# Building an antibody against a helical face of mixed charge

The target is a DUF2132 domain-containing protein from bacteria, and the antibody has to sit on a surface that is awkward chemically. Acidic residues (Glu17, Asp22, Asp25, Asp75, Glu76) lie close to basic ones (Arg18, Arg72, Arg73, Arg82), with greasy or aromatic patches such as Leu14, Val24, Tyr26, Ile47 and Tyr68 between them. A charge that suits one neighbor can offend the next.

Both the structures and the binding outcomes here were computed from predicted complexes; nothing has been measured in a laboratory.

Target sequence: MTSQEQPRNPLHGLTLERIVTDLVDYYGWRELGRRVPVRCFNLDPSISSSLKFLRKTPWAREQVEQLYVQTRRADEREQQRRAKRAESSED

Starting design, heavy and light variable domains: VH: EVQLLESGGGVVQPGGSLRLSCAASGFTDTNYRSNWVRQAPGRGLEWVSAIFRNGGITYYADSVKGRFTISRDNSKNTLYLQMNSLRAEDTAVYYCAKEVTRDRSIFGGFPLQYWGQGTLVTVSS VL: DIVMTQSPLSLPVTPGEPASISCRSSQSLPDINFRNRLDWYLQKPGQSPQLLIYLASNRASGVPDRFSGSGSGTDFTLKISRVEAEDVGVYYCMQNFQPRRTFGQGTRLEIK

Co-folded model of the target and the binder:
């Protein structure tokens, strides 16, 4: 697992709300809470309560942002792998 | 064969209610981002509402917020739109649309890959 | 909400000639890890909409290679290299960056 880049934010253009929404949509609250074990994901979770907590808690926000980047990169690799299979089957 | 089939449209008076259904078949997974999109006669497409895969997340266009409720029953593989306090401007063909390929969900959403045939809602006195 | 503005709104084309449709967003659609969330749909007469292009430049399955998409930020273009009679219909762009999606007004392509 590599460190998050700092000179330029790889999440440029994304709000924290978009980040949390995409993660919850993808993982669900239970799996998200397992991957980032913070109270706002495990006890009566909601988007609103999560945003309030994460805006006040830099260490937790950093973990959430790291998970977002990891998840997106894994998804990108999967999409690239599928595209290569489609091209090979045409040859 | 993947299919989406809307039903529940009809003629209703202003202030009335209707519930639209969208039955899905042929999909590998039942838990997709799902959308309602409408098209008033002779007009363009207007996005209405979405329900996300997890977390109880729903979104609505401002024009319908507070009056429409999107929901889903994964055991029946069916998407719903409860429409209350209907107005003349809600007259449209309503399409359901799903955001994913049949095989797997994509992180961060996907385009509206699958569309139903639409069901007509007419709101008139 | 992000407003999507298409031009032209009506596009008469001679068969065999190219066509180009513009879509402009009121806010930049960031290239999030090479994913400009701008999609194109075609609604042929009497049919439901169908996906043509996703993430600005990727053709959906079964879409002929005469269709291509490009653009980033606020400006996106759909091109048809040689228009055929079966391409008649209304073309819509849609931003898929915000959870509340918005369509452009549509461009009606007709054979003249």
């Amino acid at each position: 697992m590599t460190s998050q880049e700092q000179p330029r934010n790889p999440l440029h253009g994304l709000t924290l709300e978009r980040i949390v929404t995409d993660l919850v949509d993808y993982y669900g609250w239970r799996e998200l809470g397992r991957r980032v074990p913070v109270r706002c994901f495990n006890l009566d979770p909601s988007i609103s309560s999560s945003l309030k907590f994460l805006r006040k808690t830099p260490w937790a926000r950093e973990q959430v942002e790291q998970l977002y980047v990891q998840t997106r990169r894994a998804d990108e690799r999967e999409q690239q792998r599928r595209a290569k299979r489609a091209e090979s089957s045409e040859d | 064969e993947v299919q989406l089939l809307e039903s529940g449209g009809g003629v209703v008076q202003p202030g009335g209610s209707l519930r639209l259904s969208c039955a899905a078949s042929g999909f590998t997974d039942t838990n997709y981002r799902s959308n309602w999109v409408r098209q008033a006669p002779g007009r363009g497409l207007e996005w209405v509402s979405a329900i996300f895969r997890n977390g109880g997340i729903t979104y609505y266009a401002d024009s319908v917020k507070g009056r429409f409720t999107i929901s889903r029953d994964n055991s029946k593989n069916t998407l719903y739109l409860q429409m209350n306090s209907l107005r003349a401007e809600d007259t449209a063909v309503y399409y359901c649309a799903k955001e994913v390929t049949r095989d797997r969900s994509i992180f961060g959403g996907f385009p509206l890959q699958y569309w139903g045939q639409g069901t007509l809602v007419t709101v008139s006195s | 909400d992000i407003v999507m503005t298409q031009s032209p709104l009506s596009l008469p084309v001679t068969p065999g000639e190219p066509a180009s449709i513009s879509c402009r967003s009121s806010q930049s659609l960031p290239d999030i890890n090479f994913r400009n969330r701008l999609d194109w749909y075609l609604q042929k007469p009497g049919q439901s909409p169908q996906l043509l292009i996703y993430l600005a430049s990727n053709r959906a399955s079964g879409v002929p290679d005469r269709f291509s998409g490009s653009g980033s930020g606020t400006d996106f273009t759909l091109k048809i290299s040689r228009v055929e009679a079966e391409d008649v219909g209304v073309y819509y762009c849609m931003q898929n960056f915000q959870p509340r999606r918005t369509f452009g007004q549509g461009t009606r392509l007709e054979i003249k």

Residues are numbered sequentially along each chain, not by an antibody scheme. Each design below was compared with the incumbent, the best design so far.

## Heavy Arg104Pro and light Arg35Lys

Heavy Arg104Pro with light Arg35Lys: probably a worse binder. The incumbent stayed. Arg104, in CDR-H3, had formed a salt bridge with target Asp75 while sitting near the like-charged Arg82. Pro104 made no lasting contact, and neither did Lys35 in CDR-L1. Proline has no charge to offer Asp75, which may have contributed.

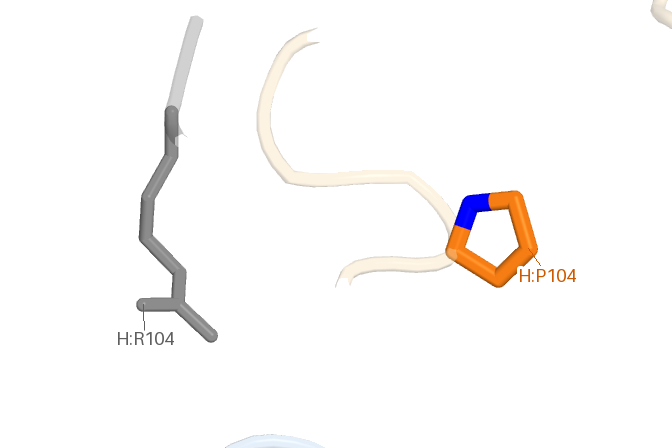
Heavy Arg104Pro, with the old side chain in gray and the new one in orange; no target residue, which would be blue, is close enough to be drawn. In every panel, a dashed line is a polar contact in that particular model; some don't hold up in repeat predictions, and the text doesn't count them.

## Heavy Arg33Ile and heavy Arg53Lys

Our model estimated that heavy Arg33Ile plus heavy Arg53Lys left binding about the same, so the incumbent was kept. Arg33 (CDR-H1) had paired with target Asp22 and Asp25; Ile33 only grazed Asp25. Lys53 (CDR-H2) kept both the salt bridge and the backbone hydrogen bond to Asp25, but lost contact with Tyr26. The positive charge retained at 53 perhaps cushioned the loss at 33.

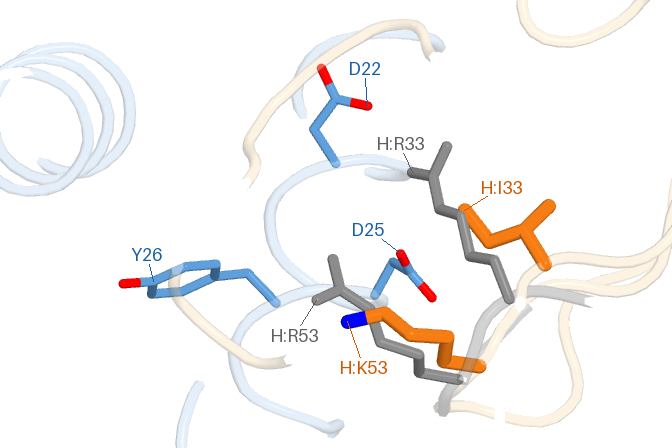
Heavy Arg53Lys and Arg33Ile near target Asp22, Asp25 and Tyr26.

## Heavy Ile57Val and heavy Arg104Gly

Against the target, heavy Ile57Val and heavy Arg104Gly were predicted to make for a better binder, and this design became the incumbent. In CDR-H2, Val57 kept its contact with target Val24 and exchanged Thr21 for Ile47. Gly104 gave up the salt bridge with Asp75, but neighboring heavy Ser105 now hydrogen-bonded to that residue. Glycine is far more flexible than the proline tried earlier, which may have helped the loop settle. The two substitutions were not separated.

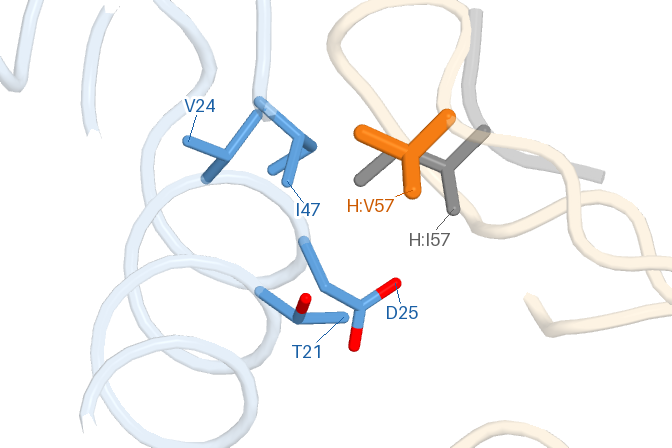
Heavy Ile57Val near target Thr21, Val24, Asp25 and Ile47.

## Heavy Arg53Lys and heavy Gly108Arg

It was through heavy Arg53Lys and heavy Gly108Arg that the binder was modified next, and its predicted affinity for the target fell sharply. The incumbent stood. Arg53 had held target Asp25, and Gly108 (CDR-H3) had lain just within reach of Arg18 and Asp22. The new complex could not be modelled reliably, so contacts explain little. Since Arg53Lys had been tolerated in another pairing, suspicion leans toward the bulky, charged Arg108.

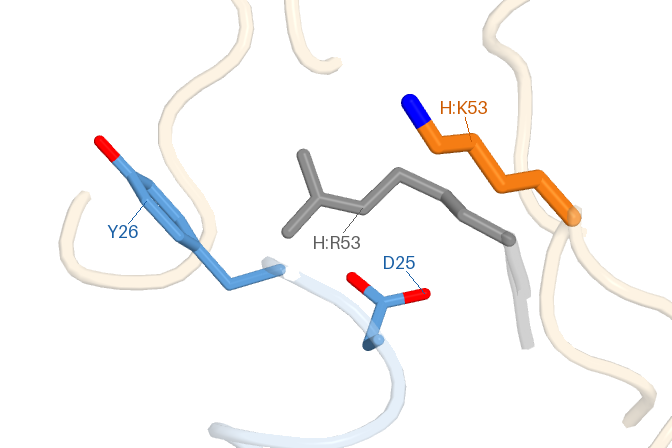
Heavy Arg53Lys near target Asp25 and Tyr26.

## Heavy Gly55Met and heavy Ile106Lys

Heavy Gly55Met and heavy Ile106Lys: a much worse binder, by prediction, and not carried forward. Gly55 (CDR-H2) had made a backbone hydrogen bond to target Trp29, which Met55 lost. Lys106 (CDR-H3) kept the old contact with Tyr26 and the backbone bond to Asp75. Nearby, heavy Arg53 lost its salt bridge with Asp25, and heavy Asn54 its hydrogen bond there. Methionine's added bulk may have disturbed this tight stretch.

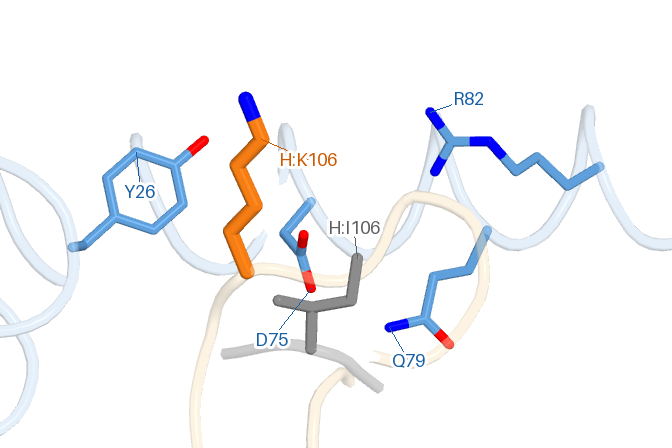
Heavy Ile106Lys near target Tyr26, Asp75, Gln79 and Arg82.

## Heavy Asn54Ser and light Arg100Ser

Upon heavy Asn54Ser and light Arg100Ser, the complex with the target was predicted to form far less readily, and the incumbent remained. The Asn54 side chain had hydrogen-bonded to the backbone of target Asp25, while Arg100 (CDR-L3) had formed a salt bridge with Glu17. No trustworthy arrangement emerged for the new pair. Uncharged serine cannot replace arginine's pairing with Glu17, one plausible cause among others.

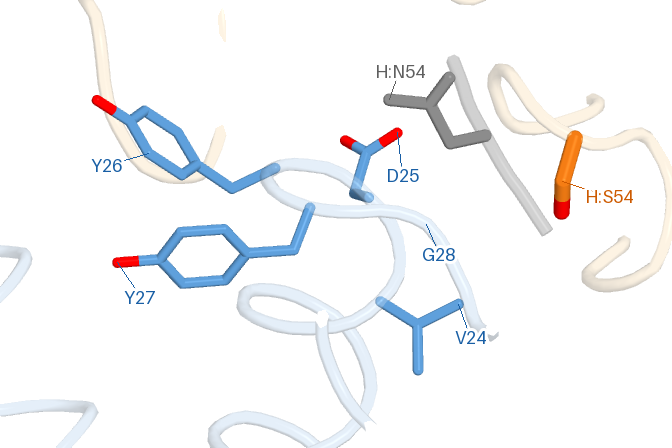
Heavy Asn54Ser near target Val24, Asp25, Tyr26, Tyr27 and Gly28.

## Heavy Gly108His and light Pro99Val

Heavy Gly108His with light Pro99Val: probably a far worse binder, so the incumbent was retained. His108 gained contact with target Gln79, and Val99 (CDR-L3) still touched Thr21, as Pro99 had. Elsewhere, heavy Tyr59 lost its hydrogen bond to Glu17 and heavy Phe107 its contact with Leu23. As with Arg108, a larger side chain replaced glycine, and crowding is a reasonable guess, though Pro99Val could share the blame.

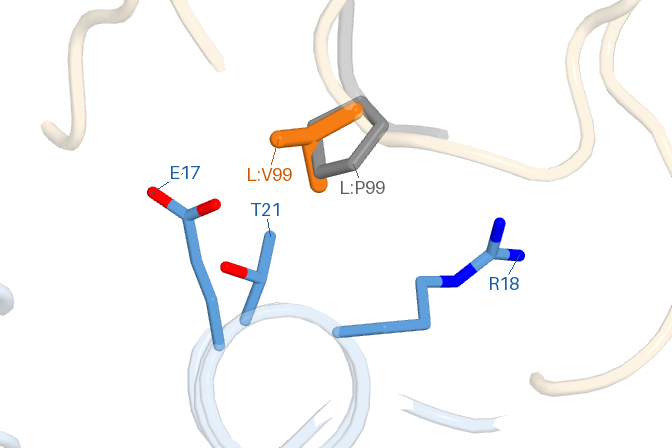
Light Pro99Val near target Glu17, Arg18 and Thr21.

## Heavy Gly55Tyr and light Phe97Leu

Our model estimated that heavy Gly55Tyr and light Phe97Leu strongly diminished binding; neither was carried forward. Gly55 had supplied the backbone hydrogen bond to target Trp29. Phe97 (CDR-L3) had covered Leu14 and made a backbone hydrogen bond to Arg18. The model could not place the altered complex with confidence. Bulk at position 55 is again a suspect, but the contacts cannot settle it.

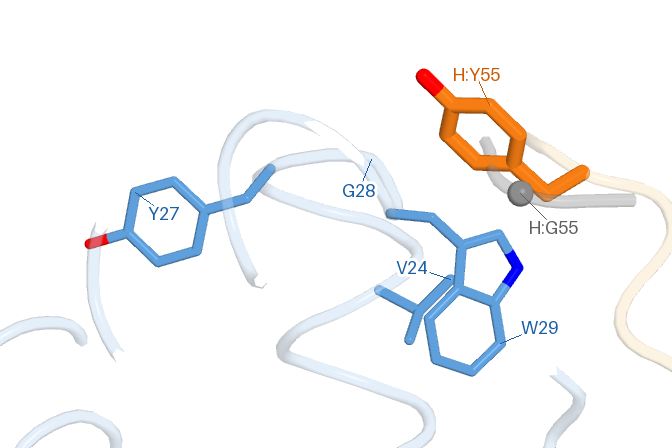
Heavy Gly55Tyr near target Val24, Tyr27, Gly28 and Trp29.

## Heavy Phe52Asn and heavy Phe107Ile

Against the target, heavy Phe52Asn and heavy Phe107Ile were predicted to make for a far worse binder, leaving the incumbent in place. Phe52 (CDR-H2) had rested against target Thr21 and Asp25; Asn52 instead hydrogen-bonded to the backbone of Asp25. In CDR-H3, Ile107 lost Phe107's contacts with Leu23, Tyr26 and Asp75. The whole pose shifted, and heavy Arg33 lost its salt bridge with Asp22. Isoleucine, smaller and not aromatic, probably covered this broad patch less well.

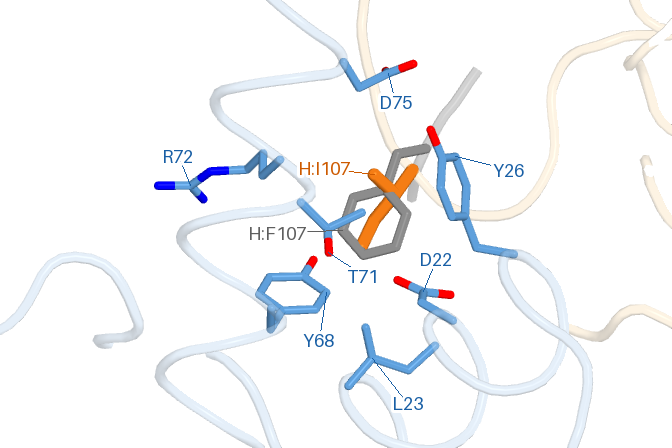
Heavy Phe107Ile near target Asp22, Leu23, Tyr26, Tyr68, Thr71, Arg72 and Asp75.

## Heavy Ile106Lys and light Asn33Asp

It was through heavy Ile106Lys and light Asn33Asp that the binder was modified, and its predicted affinity for the target rose. This design became the incumbent. Lys106 preserved the contact with target Tyr26 and the backbone bond to Asp75, despite lying near Arg82. In CDR-L1, Asn33 had merely rested against Arg72; Asp33 formed a salt bridge with it, though close to Glu76. That new pairing of opposite charges may explain the gain, but the substitutions came together.

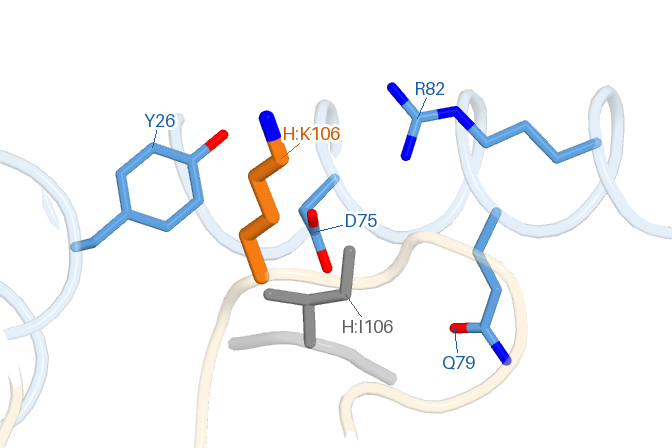
Heavy Ile106Lys near target Tyr26, Asp75, Gln79 and Arg82.

## Heavy Val57Ser and light Phe97Leu

Heavy Val57Ser and light Phe97Leu: a worse binder, by prediction, and the incumbent held. Val57 had touched target Val24 and Ile47, whereas Ser57 kept no stable contact. Leu97 likewise lost Phe97's contacts with Leu14 and Arg18, along with the backbone hydrogen bond to Arg18. Small, polar serine is a poor match for a greasy patch, which may account for part of the drop.

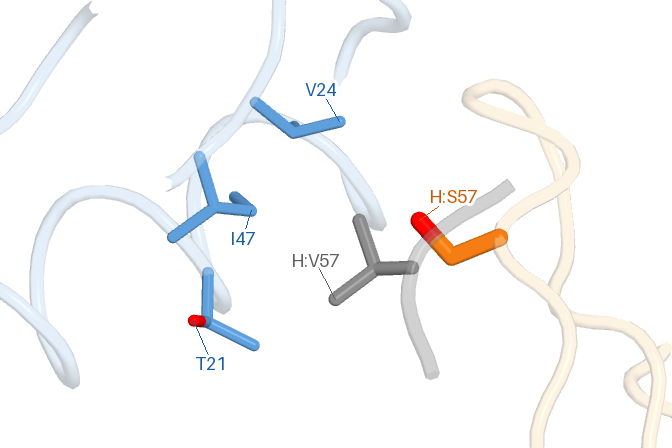
Heavy Val57Ser near target Thr21, Val24 and Ile47.

## Heavy Asn54Asp and heavy Arg102Asn

Upon heavy Asn54Asp and heavy Arg102Asn, the complex with the target was predicted to form less readily, so the incumbent was unchanged. Asn54 had hydrogen-bonded to the backbone of target Asp25 and touched Gly28; Asp54 did neither. Arg102 (CDR-H3) had only sat near like-charged Arg72, and Asn102 made no lasting contact. A negative charge at 54, beside Asp25, would tend to be repelled.

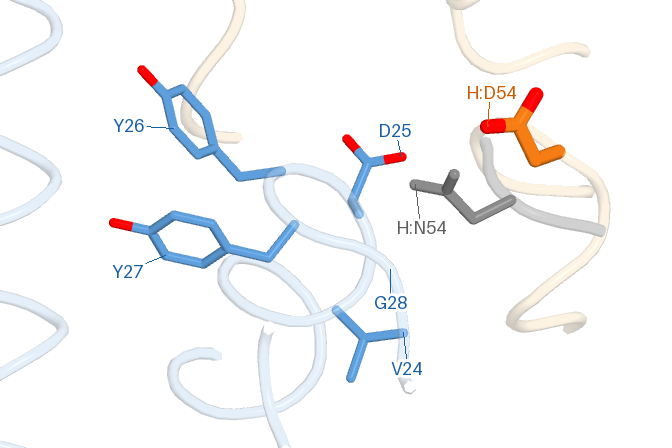
Heavy Asn54Asp near target Val24, Asp25, Tyr26, Tyr27 and Gly28.

## Heavy Arg53Pro and light Asp33Glu

Heavy Arg53Pro with light Asp33Glu: probably a far worse binder, and not adopted. Arg53 had gripped target Asp25 through a salt bridge and a backbone hydrogen bond, while Asp33 had paired with Arg72. The new pose was too uncertain to interpret contact by contact. Proline cannot supply the charge that Asp25 had been paired with, a likely weakness; the part played by Glu33 is unclear.

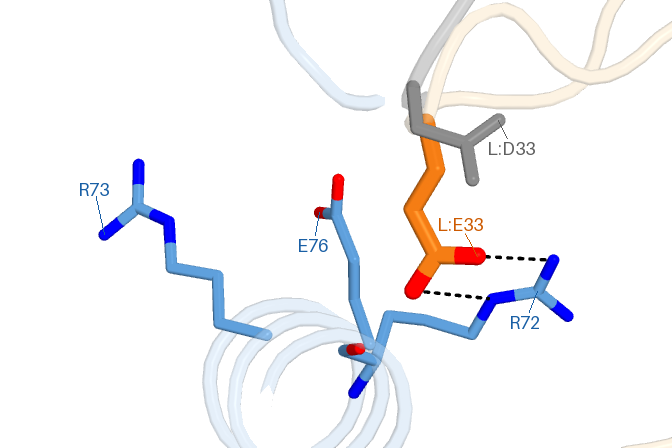
Light Asp33Glu near target Arg72, Arg73 and Glu76.

## Heavy Phe52Tyr and heavy Tyr59Asn

Our model estimated that heavy Phe52Tyr and heavy Tyr59Asn diminished binding, and the incumbent stayed. Tyr52 kept Phe52's contacts with target Thr21 and Asp25. Tyr59 (CDR-H2) had hydrogen-bonded to Glu17 and Thr21 and lain against both; Asn59 just skimmed them. The smaller asparagine may have left part of this edge uncovered, though Phe52Tyr was not tested alone.

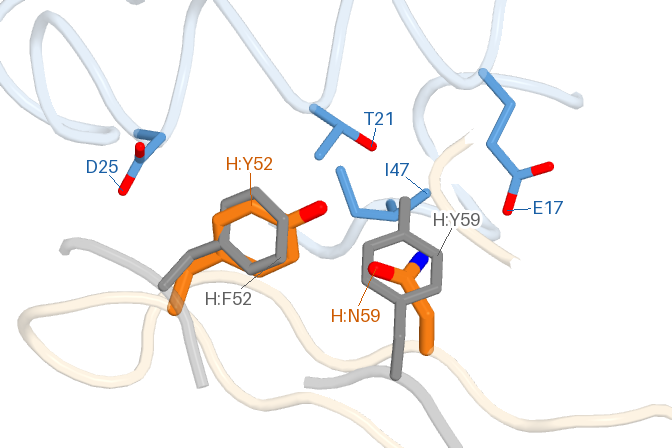
Heavy Tyr59Asn and Phe52Tyr near target Glu17, Thr21, Asp25 and Ile47.

## Heavy Arg33Leu and heavy Phe52His

Against the target, heavy Arg33Leu and heavy Phe52His were predicted to make for a far worse binder, and were dropped. Leu33 lost Arg33's salt bridge with target Asp25. His52 still touched Thr21 but no longer Asp25. Heavy Arg53 and Asn54 also lost hydrogen bonds to Asp25. Leucine cannot pair with an acid, yet Ile33 had come through without penalty in another pairing, so lost charge at 33 may be only part of the story.

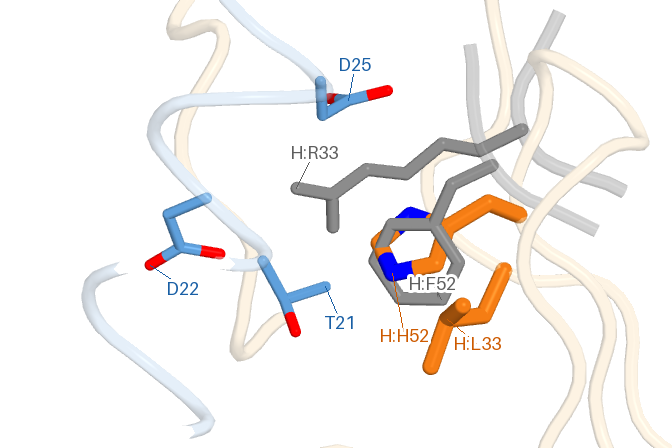
Heavy Phe52His and Arg33Leu near target Thr21, Asp22 and Asp25.

## Heavy Asn54Gln and light Pro99Ile

It was through heavy Asn54Gln and light Pro99Ile that the binder was modified, and its predicted affinity for the target rose, making this design the incumbent. The Gln54 side chain hydrogen-bonded to the backbone of target Asp25 and Tyr26, where Asn54 had reached only Asp25. Ile99 kept Pro99's contacts with Arg18 and Thr21 and added Glu17. Glutamine's extra length plausibly helped, but the two effects cannot be divided.

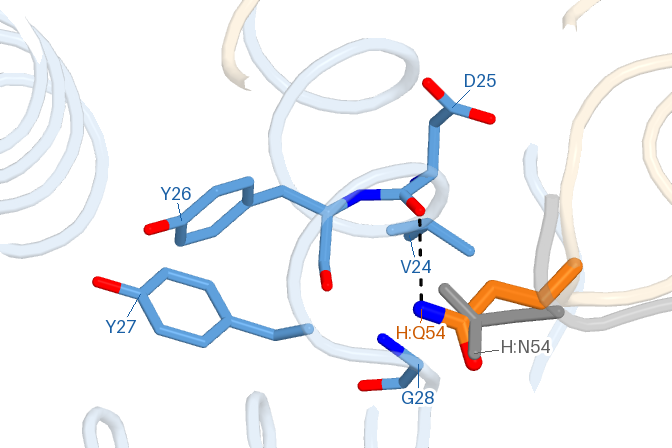
Heavy Asn54Gln near target Val24, Asp25, Tyr26, Tyr27 and Gly28.

## Heavy Ser105Gly and light Ile99Pro

Heavy Ser105Gly and light Ile99Pro: a worse binder, by prediction, so the incumbent was kept. Ser105 (CDR-H3) had hydrogen-bonded to target Asp75; Gly105 barely reached it. Restoring Pro99 gave up the contact with Glu17, and light Phe97 lost its backbone bond to Arg18. Glycine has no side chain with which to replace serine's hydrogen bond, one probable contributor.

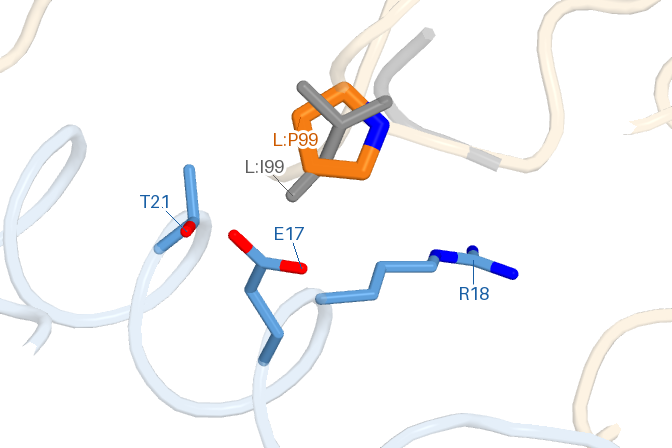
Light Ile99Pro near target Glu17, Arg18 and Thr21.

## Heavy Gly55Leu and heavy Asp103Tyr

Upon heavy Gly55Leu and heavy Asp103Tyr, the complex with the target was predicted to form far less readily, and the incumbent survived. Leu55 touched target Val24 and Trp29 but lost Gly55's backbone bond to Trp29. In CDR-H3, Tyr103 kept contact with Gln79 and added Arg82 and Ala83. Meanwhile, heavy Arg53 lost its salt bridge with Asp25. Bulk at 55 may again have cost more than the new contacts returned.

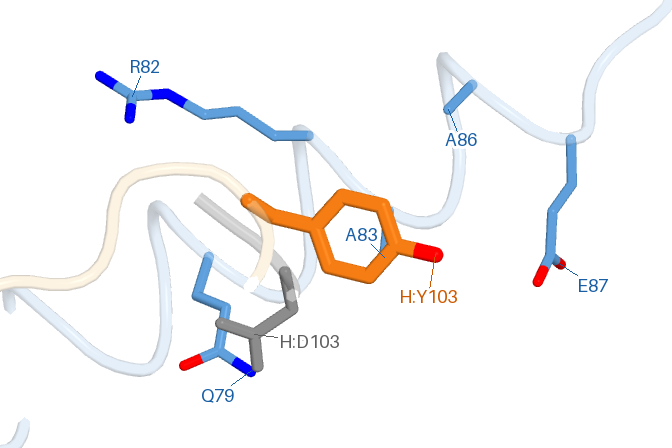
Heavy Asp103Tyr near target Gln79, Arg82, Ala83, Ala86 and Glu87.

## The best design

The best design overall was the one that introduced heavy Asn54Gln and light Pro99Ile. It also carries heavy Ile57Val, Arg104Gly and Ile106Lys, and light Asn33Asp. It is predicted to bind far better than the starting design.

Final design, heavy and light variable domains: VH: EVQLLESGGGVVQPGGSLRLSCAASGFTDTNYRSNWVRQAPGRGLEWVSAIFRQGGVTYYADSVKGRFTISRDNSKNTLYLQMNSLRAEDTAVYYCAKEVTRDGSKFGGFPLQYWGQGTLVTVSS VL: DIVMTQSPLSLPVTPGEPASISCRSSQSLPDIDFRNRLDWYLQKPGQSPQLLIYLASNRASGVPDRFSGSGSGTDFTLKISRVEAEDVGVYYCMQNFQIRRTFGQGTRLEIK

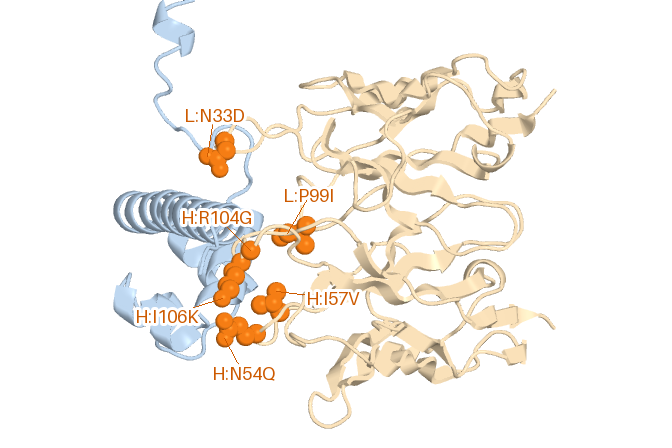
The whole final complex, with the target in pale blue, the binder in pale orange, and the side chains that differ from the start as orange spheres.

## What this target wants from a binder

The predictions favor a positive heavy-chain cluster facing target Asp22 and Asp25. Arginine at 53 is the safest choice there: lysine was level in one pairing and accompanied a steep loss in another. Arginine at 33 also looks useful, though isoleucine was once tolerated. At 54, an uncharged side chain long enough to hydrogen-bond to the target's backbone is favored, with glutamine ahead of asparagine; serine and aspartate both appeared in losing designs.

Heavy 107 calls for a broad aromatic, and phenylalanine at 52 was never bettered. Valine at 57 suits the greasy patch by Val24 and Ile47, while tyrosine at 59 serves Glu17 and Thr21. Serine at 105 appears worth keeping for Asp75.

On the light chain, aspartate at 33 answers Arg72, arginine at 100 answers Glu17, phenylalanine at 97 covers Leu14, and isoleucine at 99 reaches across Glu17, Arg18 and Thr21.

The clearest warning concerns heavy Gly55: methionine, tyrosine and leucine all came with large predicted losses. Gly108 deserves similar caution after arginine and histidine. Proline at heavy 53 or 104 also fared poorly. Because every design changed two residues at once, these are leanings rather than isolated effects, and the surest next step would be to test the substitutions singly.